User: What surface of the target does this binder cover?

Model: A largely helical face, plus an adjoining loop, of a domain from Regulation of nuclear pre-mRNA domain-containing protein 2. Every structure and mutational effect described here comes from computer prediction, without measurement.

User: Here are the sequences.

Target: MAAGGGGGSSKASSSSASSAGALESSLDRKFQSVTNTMESIQGLSSWCIENKKHHSTIVYHWMKWLRRSAYPHRLNLFYLANDVIQNCKRKNAIIFRESFADVLPEAAALVKDPSVSKSVERIFKIWEDRNVYPEDMIVALREALSKCLFLS

Starting minibinder: MEEEEYLRELIEEAPRKIREIVKKKNYAGELAAEEEIDEFERRFREEGYEDYPEVAEELKELLESIRSQ

Modelled complex:
Amino acid sequence: MAAGGGGGSSKASSSSASSAGALESSLDRKFQSVTNTMESIQGLSSWCIENKKHHSTIVYHWMKWLRRSAYPHRLNLFYLANDVIQNCKRKNAIIFRESFADVLPEAAALVKDPSVSKSVERIFKIWEDRNVYPEDMIVALREALSKCLFLS
Amino acid sequence: MEEEEYLRELIEEAPRKIREIVKKKNYAGELAAEEEIDEFERRFREEGYEDYPEVAEELKELLESIRSQ
């Protein structure tokens, strides 16, 4: 009666194969539904920071929704980005500043409509005054924001 | 140069203004309060900081108190 211990010990960890799809679905719901309230912005910002290992995917989907959204919602997304960028250093998630920096010049060009551009200018001024990004970055962001497609 | 009376009025008005902005609890209001704090720090440094050391310290402490809420 010799029972050999052979065999697969299985750690049937069953959920890893769909976690990218679940993350994407969660990001779609979150970025589509964010509003301009403190609760909405700060709640989603905290979630992003808690999931900092996915920073590239989070920023990629942020940019995806920015491109797809009307101007009022693009402003909500910029409020979200600002909350993450300003709080991420204190919360040990500074990588977000680098990940957002990769897309911010293109993103700024998407919010130059007068209905929202002054609110975005306020964000860039706060970043400048607080040394969130270097001066050459702030200059580039302001130039992207101020390019008018048509002047009257 | 700026008179001490003007700086005192600024200090008294700034906390009330910032508290009203923050009370609205929308995100635009939070950014407006942050900008007001930064503007008062800038004006303080440029116009009154070295001439009014007691007033300068009170404003700095107030701004830090508001930002930590």
């Amino acid at each position: 009666m010799a029972a050999g211990g052979g065999g697969g010990s299985s750690k049937a960890s069953s959920s890893s194969a769909s976690s990218a799809g679940a993350l994407e679905s969660s990001l779609d719901r979150k970025f589509q539904s964010v509003t301009n309230t403190m609760e909405s912005i700060q709640g989603l910002s905290s979630w992003c920071i808690e999931n900092k290992k996915h920073h590239s995917t989070i920023v990629y989907h942020w940019m995806k929704w920015l491109r797809r959204s009307a101007y009022p919602h693009r402003l909500n997304l910029f409020y979200l980005a600002n909350d993450v960028i300003q709080n991420c250093k204190r919360k040990n998630a500074i990588i977000f500043r680098e990940s957002f920096a990769d897309v911010l010049p293109e993103a700024a060009a998407l919010v130059k409509d007068p209905s929202v551009s002054k609110s975005v200018e306020r964000i860039f001024k706060i970043w400048e005054d607080r040394n969130v990004y270097p001066e050459d970055m702030i200059v580039a962001l302001r130039e992207a924001l101020s390019k008018c497609l048509f002047l009257s | 140069m700026e008179e001490e009376e003007y700086l005192r009025e600024l200090i008294e008005e700034a906390p009330r203004k910032i508290r009203e902005i923050v009370k609205k609890k929308n995100y635009a209001g939070e950014l407006a309060a942050e900008e007001e704090i930064d503007e008062f720090e800038r004006r303080f440094r440029e116009e009154g900081y070295e001439d009014y050391p007691e007033v300068a310290e009170e404003l700095k402490e107030l701004l830090e108190s508001i930002r930590s809420q």

Each candidate mutates the incumbent, the best binder so far. Should Asn26 to Trp, Ala32 to Tyr, Glu35 to Met and Asp38 to Lys go into an affinity-maturation round?

Model: No; they are predicted to undermine binding. Position 26 lies in a loop and the others in the binder's second helix. Neither this candidate nor the starting design docks convincingly, so contacts cannot explain the difference.

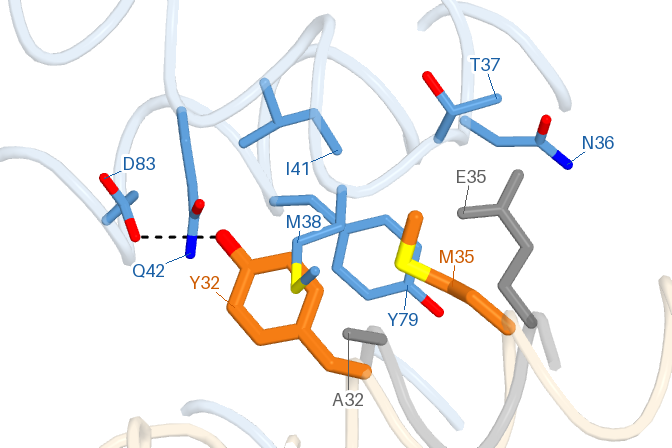
Glu35 to Met and Ala32 to Tyr near target Met38 and Tyr79, with the old binder overlaid on the new pose, old side chains gray, new ones orange and target residues blue. Each close-up shows one of several predicted models, with close polar atoms joined by dashes; the text goes by what most predictions agree on, which may be fewer bonds.

User: Describe how a candidate with Lys25 to Arg, Asn26 to Thr, Glu30 to Val and Glu34 to Met binds.

Model: Far more tightly than the start, by prediction, and it becomes the incumbent. A defined pose appears. Loop residue Arg25 packs against target Met38, hydrogen-bonds to it backbone to backbone, and forms a salt bridge with target Glu39; Thr26 only grazes the target. On the second helix, Val30 meets target Met38, while Met34 lies against target Gln86, Ile126 and Arg130. Replacing two charges with hydrophobic groups plausibly suits these patches, though no mutation can take sole credit.

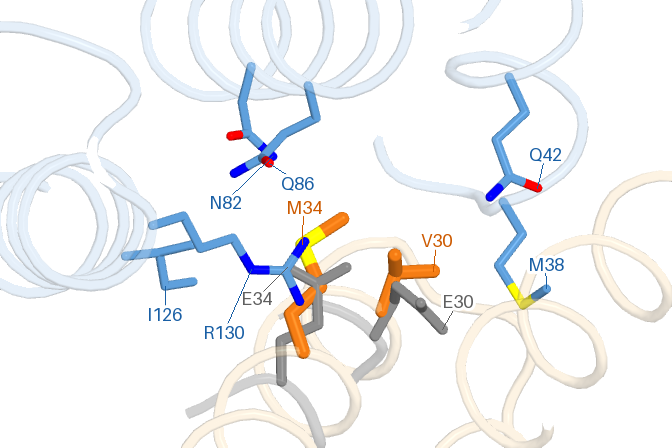
Glu34 to Met and Glu30 to Val, with target Met38, Gln86, Ile126 and Arg130.

User: I'm deciding whether to order Arg25 to Ile, Met34 to Gln, Glu35 to Ser and Arg67 to Gln together. Better or worse?

Model: Much worse in the model, with no reliable pose left. The candidate gives up salt bridges from Arg25, Glu35 and Arg67 to target Glu39, Arg122 and Asp83, respectively, and makes position 34 polar. Any of these could contribute.

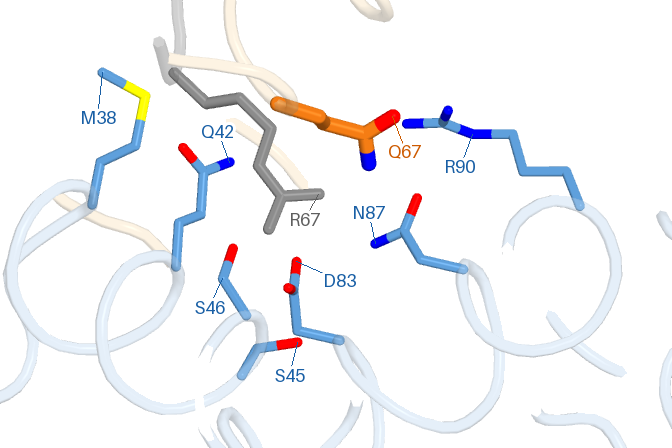
Arg67 to Gln, with target Gln42, Asp83 and Arg90.

User: Does Thr26 to Ile with Met34 to Gln favour or disfavour binding?

Model: The pair is predicted to disfavour it strongly, and docking becomes uncertain. Thr26 only brushes target Asn36, Thr37 and Met38, whereas Met34 packs against target Ile126. A polar amide there is the likelier culprit, but Gln34 is never tested alone.

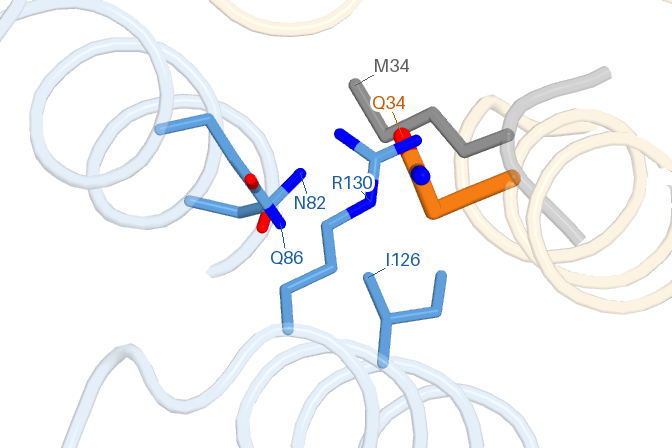
Met34 to Gln overlaid on the earlier pose, with target Gln86, Ile126 and Arg130.

User: Do Val30 to Leu and Leu31 to Gln belong in the maturation round?

Model: No; modelled binding falls sharply. Leu30 still reaches target Met38. Gln31 keeps target Tyr79 and Ile126 but loses Ile123, and binder Glu64 loses its salt bridge to target Arg90. This hydrophobic patch probably suits glutamine poorly, although the bulkier Leu30 may share the blame.

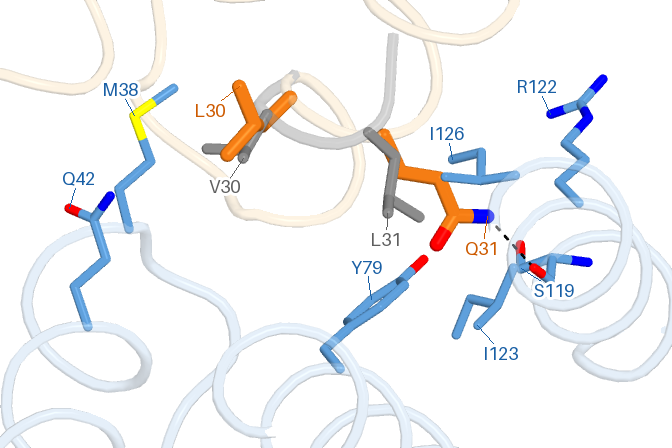
Leu31 to Gln and Val30 to Leu, with target Met38, Tyr79, Ile123 and Ile126.

User: How does Val22 to Pro, Tyr27 to Phe, Ala28 to His and Glu64 to Asp compare with the incumbent?

Model: It is expected to bind far more weakly, without a settled pose. Phenylalanine lacks the hydroxyl with which Tyr27 can hydrogen-bond to target Asn82 and Asp83. Proline could also distort the first helix, histidine adds bulk at the interface edge, and aspartate shortens the reach toward target Arg90 and Lys91. These effects cannot be separated.

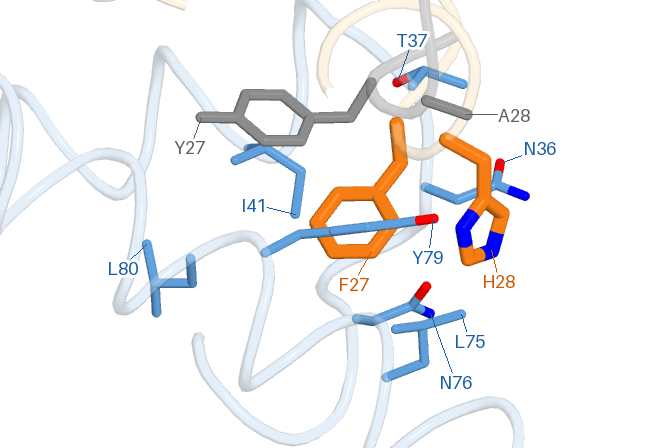
Tyr27 to Phe and Ala28 to His overlaid on the earlier pose, with target Asn36, Ile41 and Tyr79.

User: If I order Glu64 to Arg, do I get better or worse binding?

Model: Better, according to the prediction, so Arg64 is carried forward. On the third helix, Glu64 forms salt bridges with target Arg90 and Lys91; Arg64 instead packs against Arg90 despite their like charges. Arginines can stack, but these contacts do not readily explain the gain.

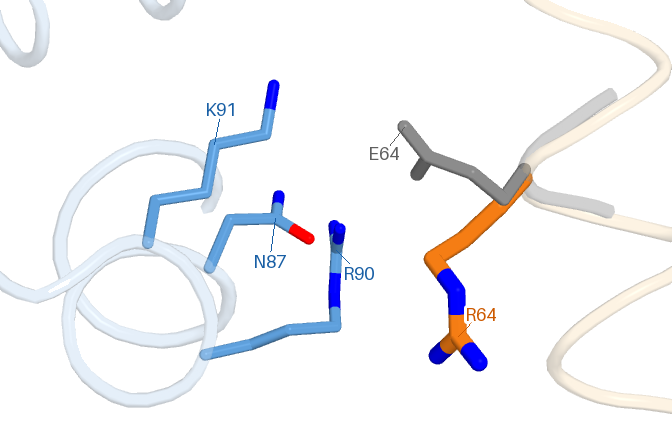
Glu64 to Arg, with target Asn87, Arg90 and Lys91.

User: Comment on whether Arg16 to Glu favours binding.

Model: It heavily disfavours predicted binding, leaving no dependable pose. Arg16, on the first helix, has no lasting target contact, so the cause is unclear. Another negative charge might unsettle this already acidic binder.

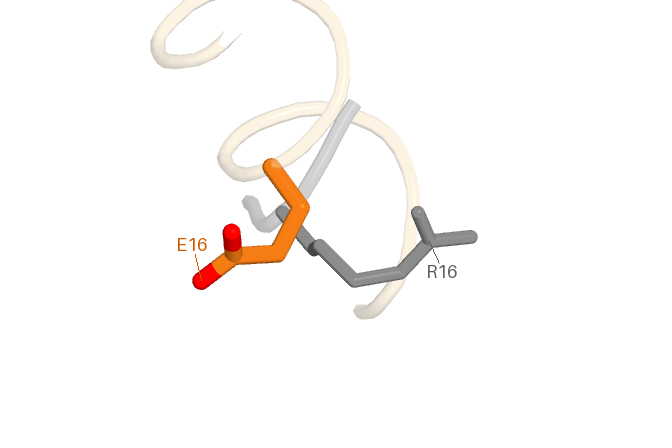
Arg16 to Glu overlaid on the earlier pose, with no target residue close enough to draw.

User: Should Leu31 to Ile and Phe44 to Gly go into maturation?

Model: Yes; together they seem to boost modelled binding, and both join the incumbent. Ile31 retains target Arg122 and Ile126 and trades Ile123 for Tyr79, keeping a hydrophobic group on that patch. Position 44, further along the second helix, makes no consistent contact either way. Which mutation helps is unresolved.

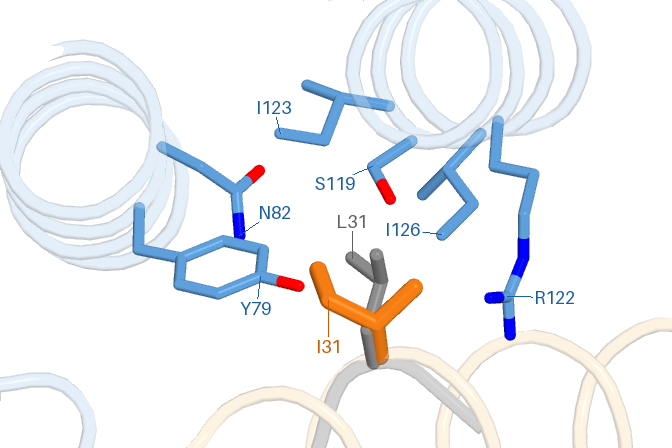
Leu31 to Ile, with target Tyr79, Arg122, Ile123 and Ile126.

User: Describe how the Arg8 to Glu candidate binds.

Model: Much more weakly than the incumbent, as computed. Neither side chain at this first-helix position holds a target contact, and binder Glu35 even gains packing against target Arg122. Contacts do not account for the loss; the binder's own charge balance may matter.

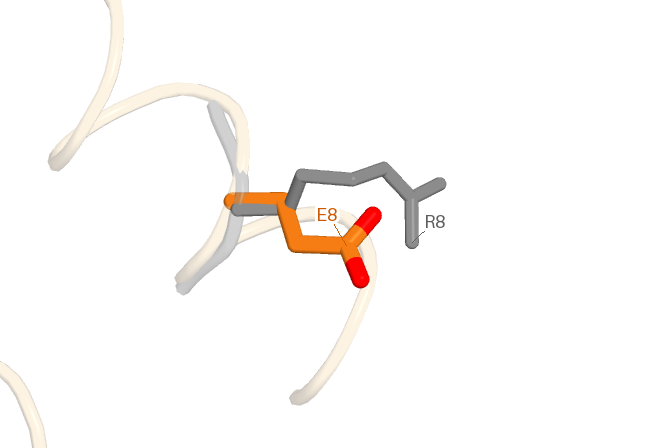
Arg8 to Glu, with the old binder overlaid on the new pose and no target residue close enough to draw.

User: I'm considering ordering Pro15 to Lys. Better or worse?

Model: Neither; predicted binding is about the same, and the incumbent stays. Position 15, in the first helix, stays off the interface. Binder Ile31 loses its contact with target Ile126, at no evident cost.

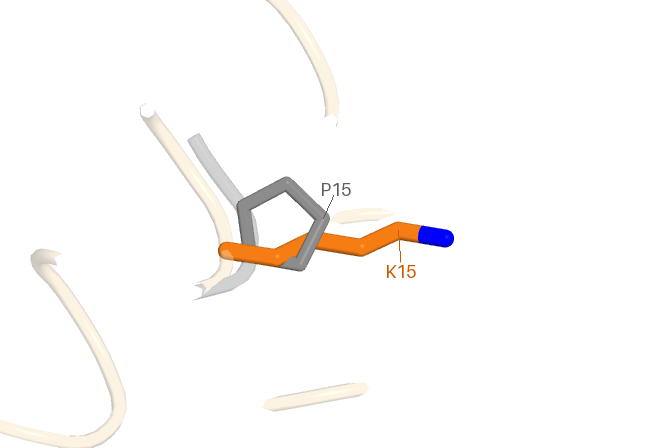
Pro15 to Lys, with no target residue close enough to draw.

User: Does Ala32 to Gly with Arg42 to Lys favour or disfavour binding?

Model: It greatly disfavours binding in the model, and the pose becomes unreliable. In the incumbent, Ala32 skims target Arg122, while Arg42 forms a salt bridge with target Asp129, close to target Lys125. Glycine may loosen the second helix, or lysine may reproduce that bridge poorly.

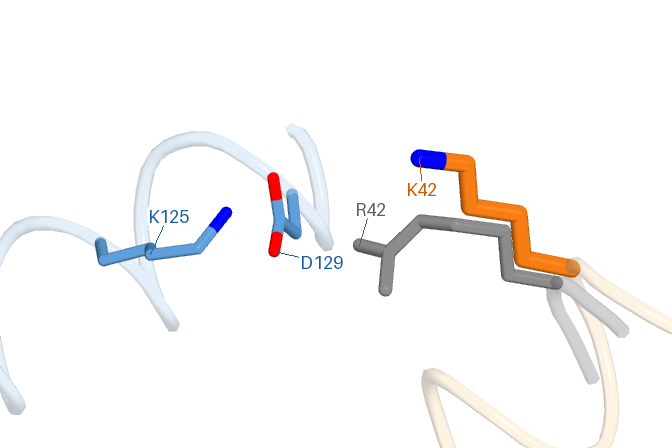
Arg42 to Lys overlaid on the earlier pose, with target Lys125 and Asp129.

User: Is Val22 to Asn one for the maturation round?

Model: No; it is expected to weaken binding. This first-helix position packs against target Met38 before and after, and binder Tyr27 gains a hydrogen bond to the backbone of target Asp83. The loss suggests that methionine prefers a nonpolar neighbour.

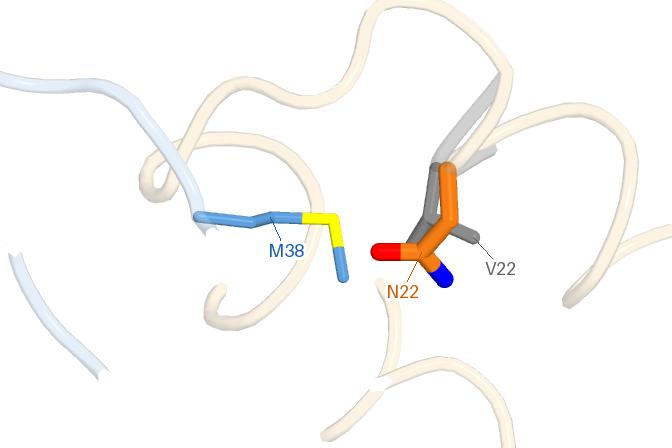
Val22 to Asn, with target Met38.

User: How does Tyr49 to His with Pro53 to Lys bind, relative to the incumbent?

Model: Much the same, by prediction, so neither is kept. Position 49 sits in a loop and position 53 in the third helix, and neither engages the target before or after.

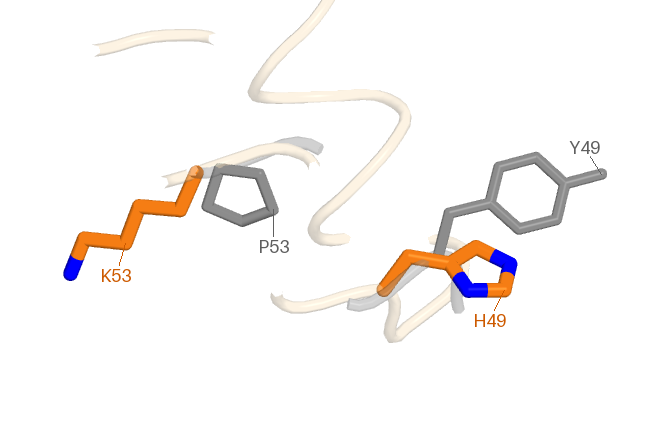
Tyr49 to His and Pro53 to Lys, with no target residue close enough to draw.

User: Would ordering Asp38 to Tyr with Arg67 to Ile give better or worse binding?

Model: Worse; computed binding drops. Tyr38, on the second helix, hydrogen-bonds to target Gln86 and packs against target Ile126 and Arg130, but forfeits Asp38's salt bridge to Arg130. Binder Glu41 picks up a bridge to that arginine, while Met34 loses contact with it. Near the binder's end, Ile67 meets target Gln42, whereas Arg67 has no stable partner in this incumbent. The new contacts apparently fail to repay the disruption around Arg130.

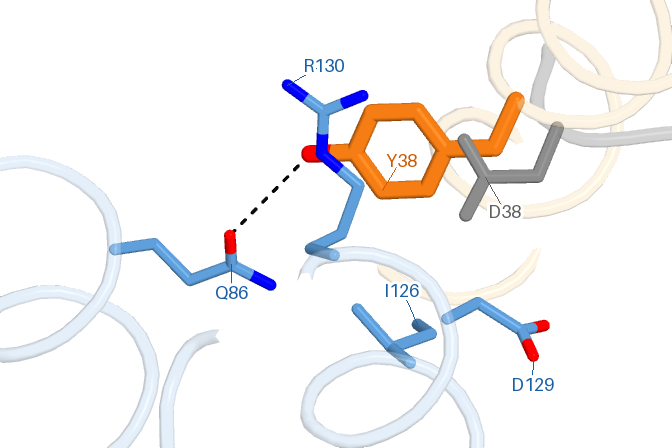
Asp38 to Tyr, with target Gln86, Ile126, Asp129 and Arg130.

User: Comment on Tyr27 to His, Ala28 to Val, Ile31 to Leu and Asp38 to Tyr together.

Model: They strongly disfavour predicted binding, and no clear pose survives. Histidine may not span Tyr27's contacts with target Ile41, Tyr79, Asn82 and Asp83. Valine adds bulk beside target Tyr79, and the Asp38 salt bridge goes again. Leu31 docks well in earlier incumbents, making it a less likely cause.

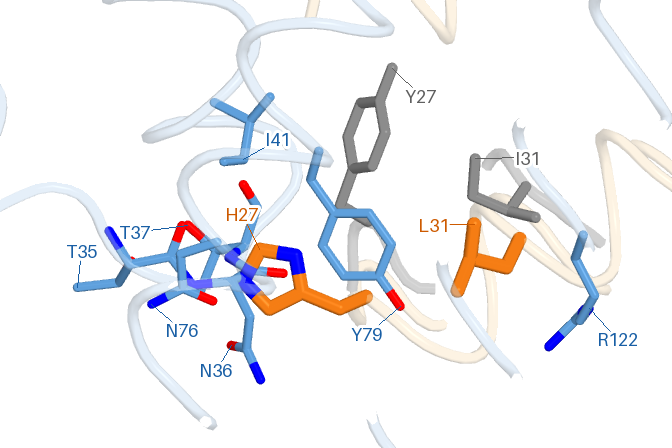
Tyr27 to His and Ile31 to Leu overlaid on the earlier pose, with target Asn36, Ile41, Tyr79 and Arg122.

User: Should Ala28 to Lys go into the maturation round?

Model: Optional; modelled binding seems unaffected, and the incumbent stands. Ala28 only grazes target Tyr79, while Lys28 approaches the like charge of target Arg122. A flexible side chain at this edge can probably avoid serious repulsion.

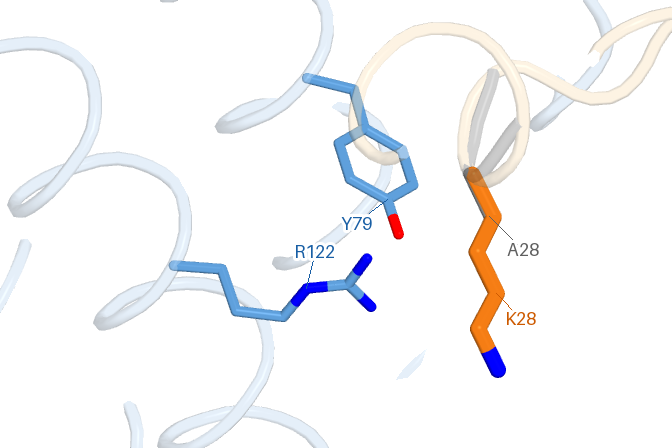
Ala28 to Lys, with target Tyr79 and Arg122.

User: Describe binding with Tyr27 to Met, Glu35 to Arg, Ile66 to Met and Ser68 to Ala.

Model: It is predicted to be far weaker than the incumbent's. Met27 keeps the backbone hydrogen bond to target Asn36 and packing on target Ile41 and Tyr79, but loses the hydrogen bonds to target Asn82 and Asp83. Arg35 faces target Arg122 with a like charge where Glu35 makes a salt bridge. Met66 and Ala68 only brush the target. Binder Arg67 gains a backbone hydrogen bond to target Gln42, while Arg64 leaves target Arg90. The lost polar pairings at 27 and 35 are plausible causes, though neither is isolated.

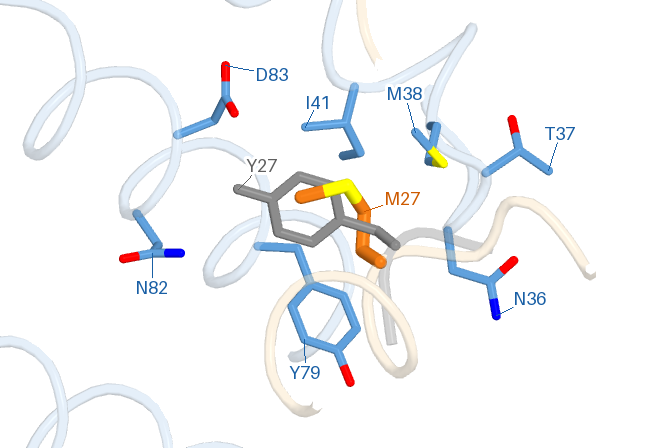
Tyr27 to Met, with target Asn36, Ile41, Tyr79, Asn82 and Asp83.

User: Which design comes out best overall?

Model: The one carrying Lys25 to Arg, Asn26 to Thr, Glu30 to Val, Leu31 to Ile, Glu34 to Met, Phe44 to Gly and Glu64 to Arg. It docks confidently and is predicted to bind far better than the start.

Final sequence: MEEEEYLRELIEEAPRKIREIVKKRTYAGVIAAMEEIDEFERRGREEGYEDYPEVAEELKELLRSIRSQ

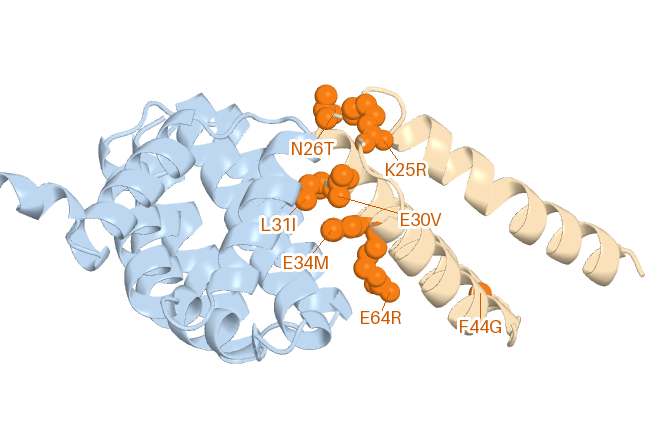
The final complex, with the target pale blue, the binder pale orange and side chains that differ from the start as orange spheres.

User: What does this target want from a binder?

Model: The predictions favour hydrophobic packing bordered by polar partners, supplied mostly by the second helix and the preceding loop. Binder Val22 and Val30 cover target Met38, while Ile31 and Met34 cover the patch around target Ile126. Tyr27 combines ring packing on target Ile41 and Tyr79 with hydrogen bonds to target Asn82 and Asp83.

Around these, binder Arg25 and Arg42 pair with target Glu39 and Asp129, and binder Glu35 and Asp38 with target Arg122 and Arg130. Beside target Arg90, arginine is preferred to glutamate at binder position 64, so charge matching alone is an incomplete guide.

The predictions argue against polar amides at binder positions 22, 31 and 34, replacing Tyr27, and disturbing those salt bridges, though most of that evidence comes from combined mutations. They also argue against glutamate at binder positions 8 and 16, even though neither has a steady contact with the target.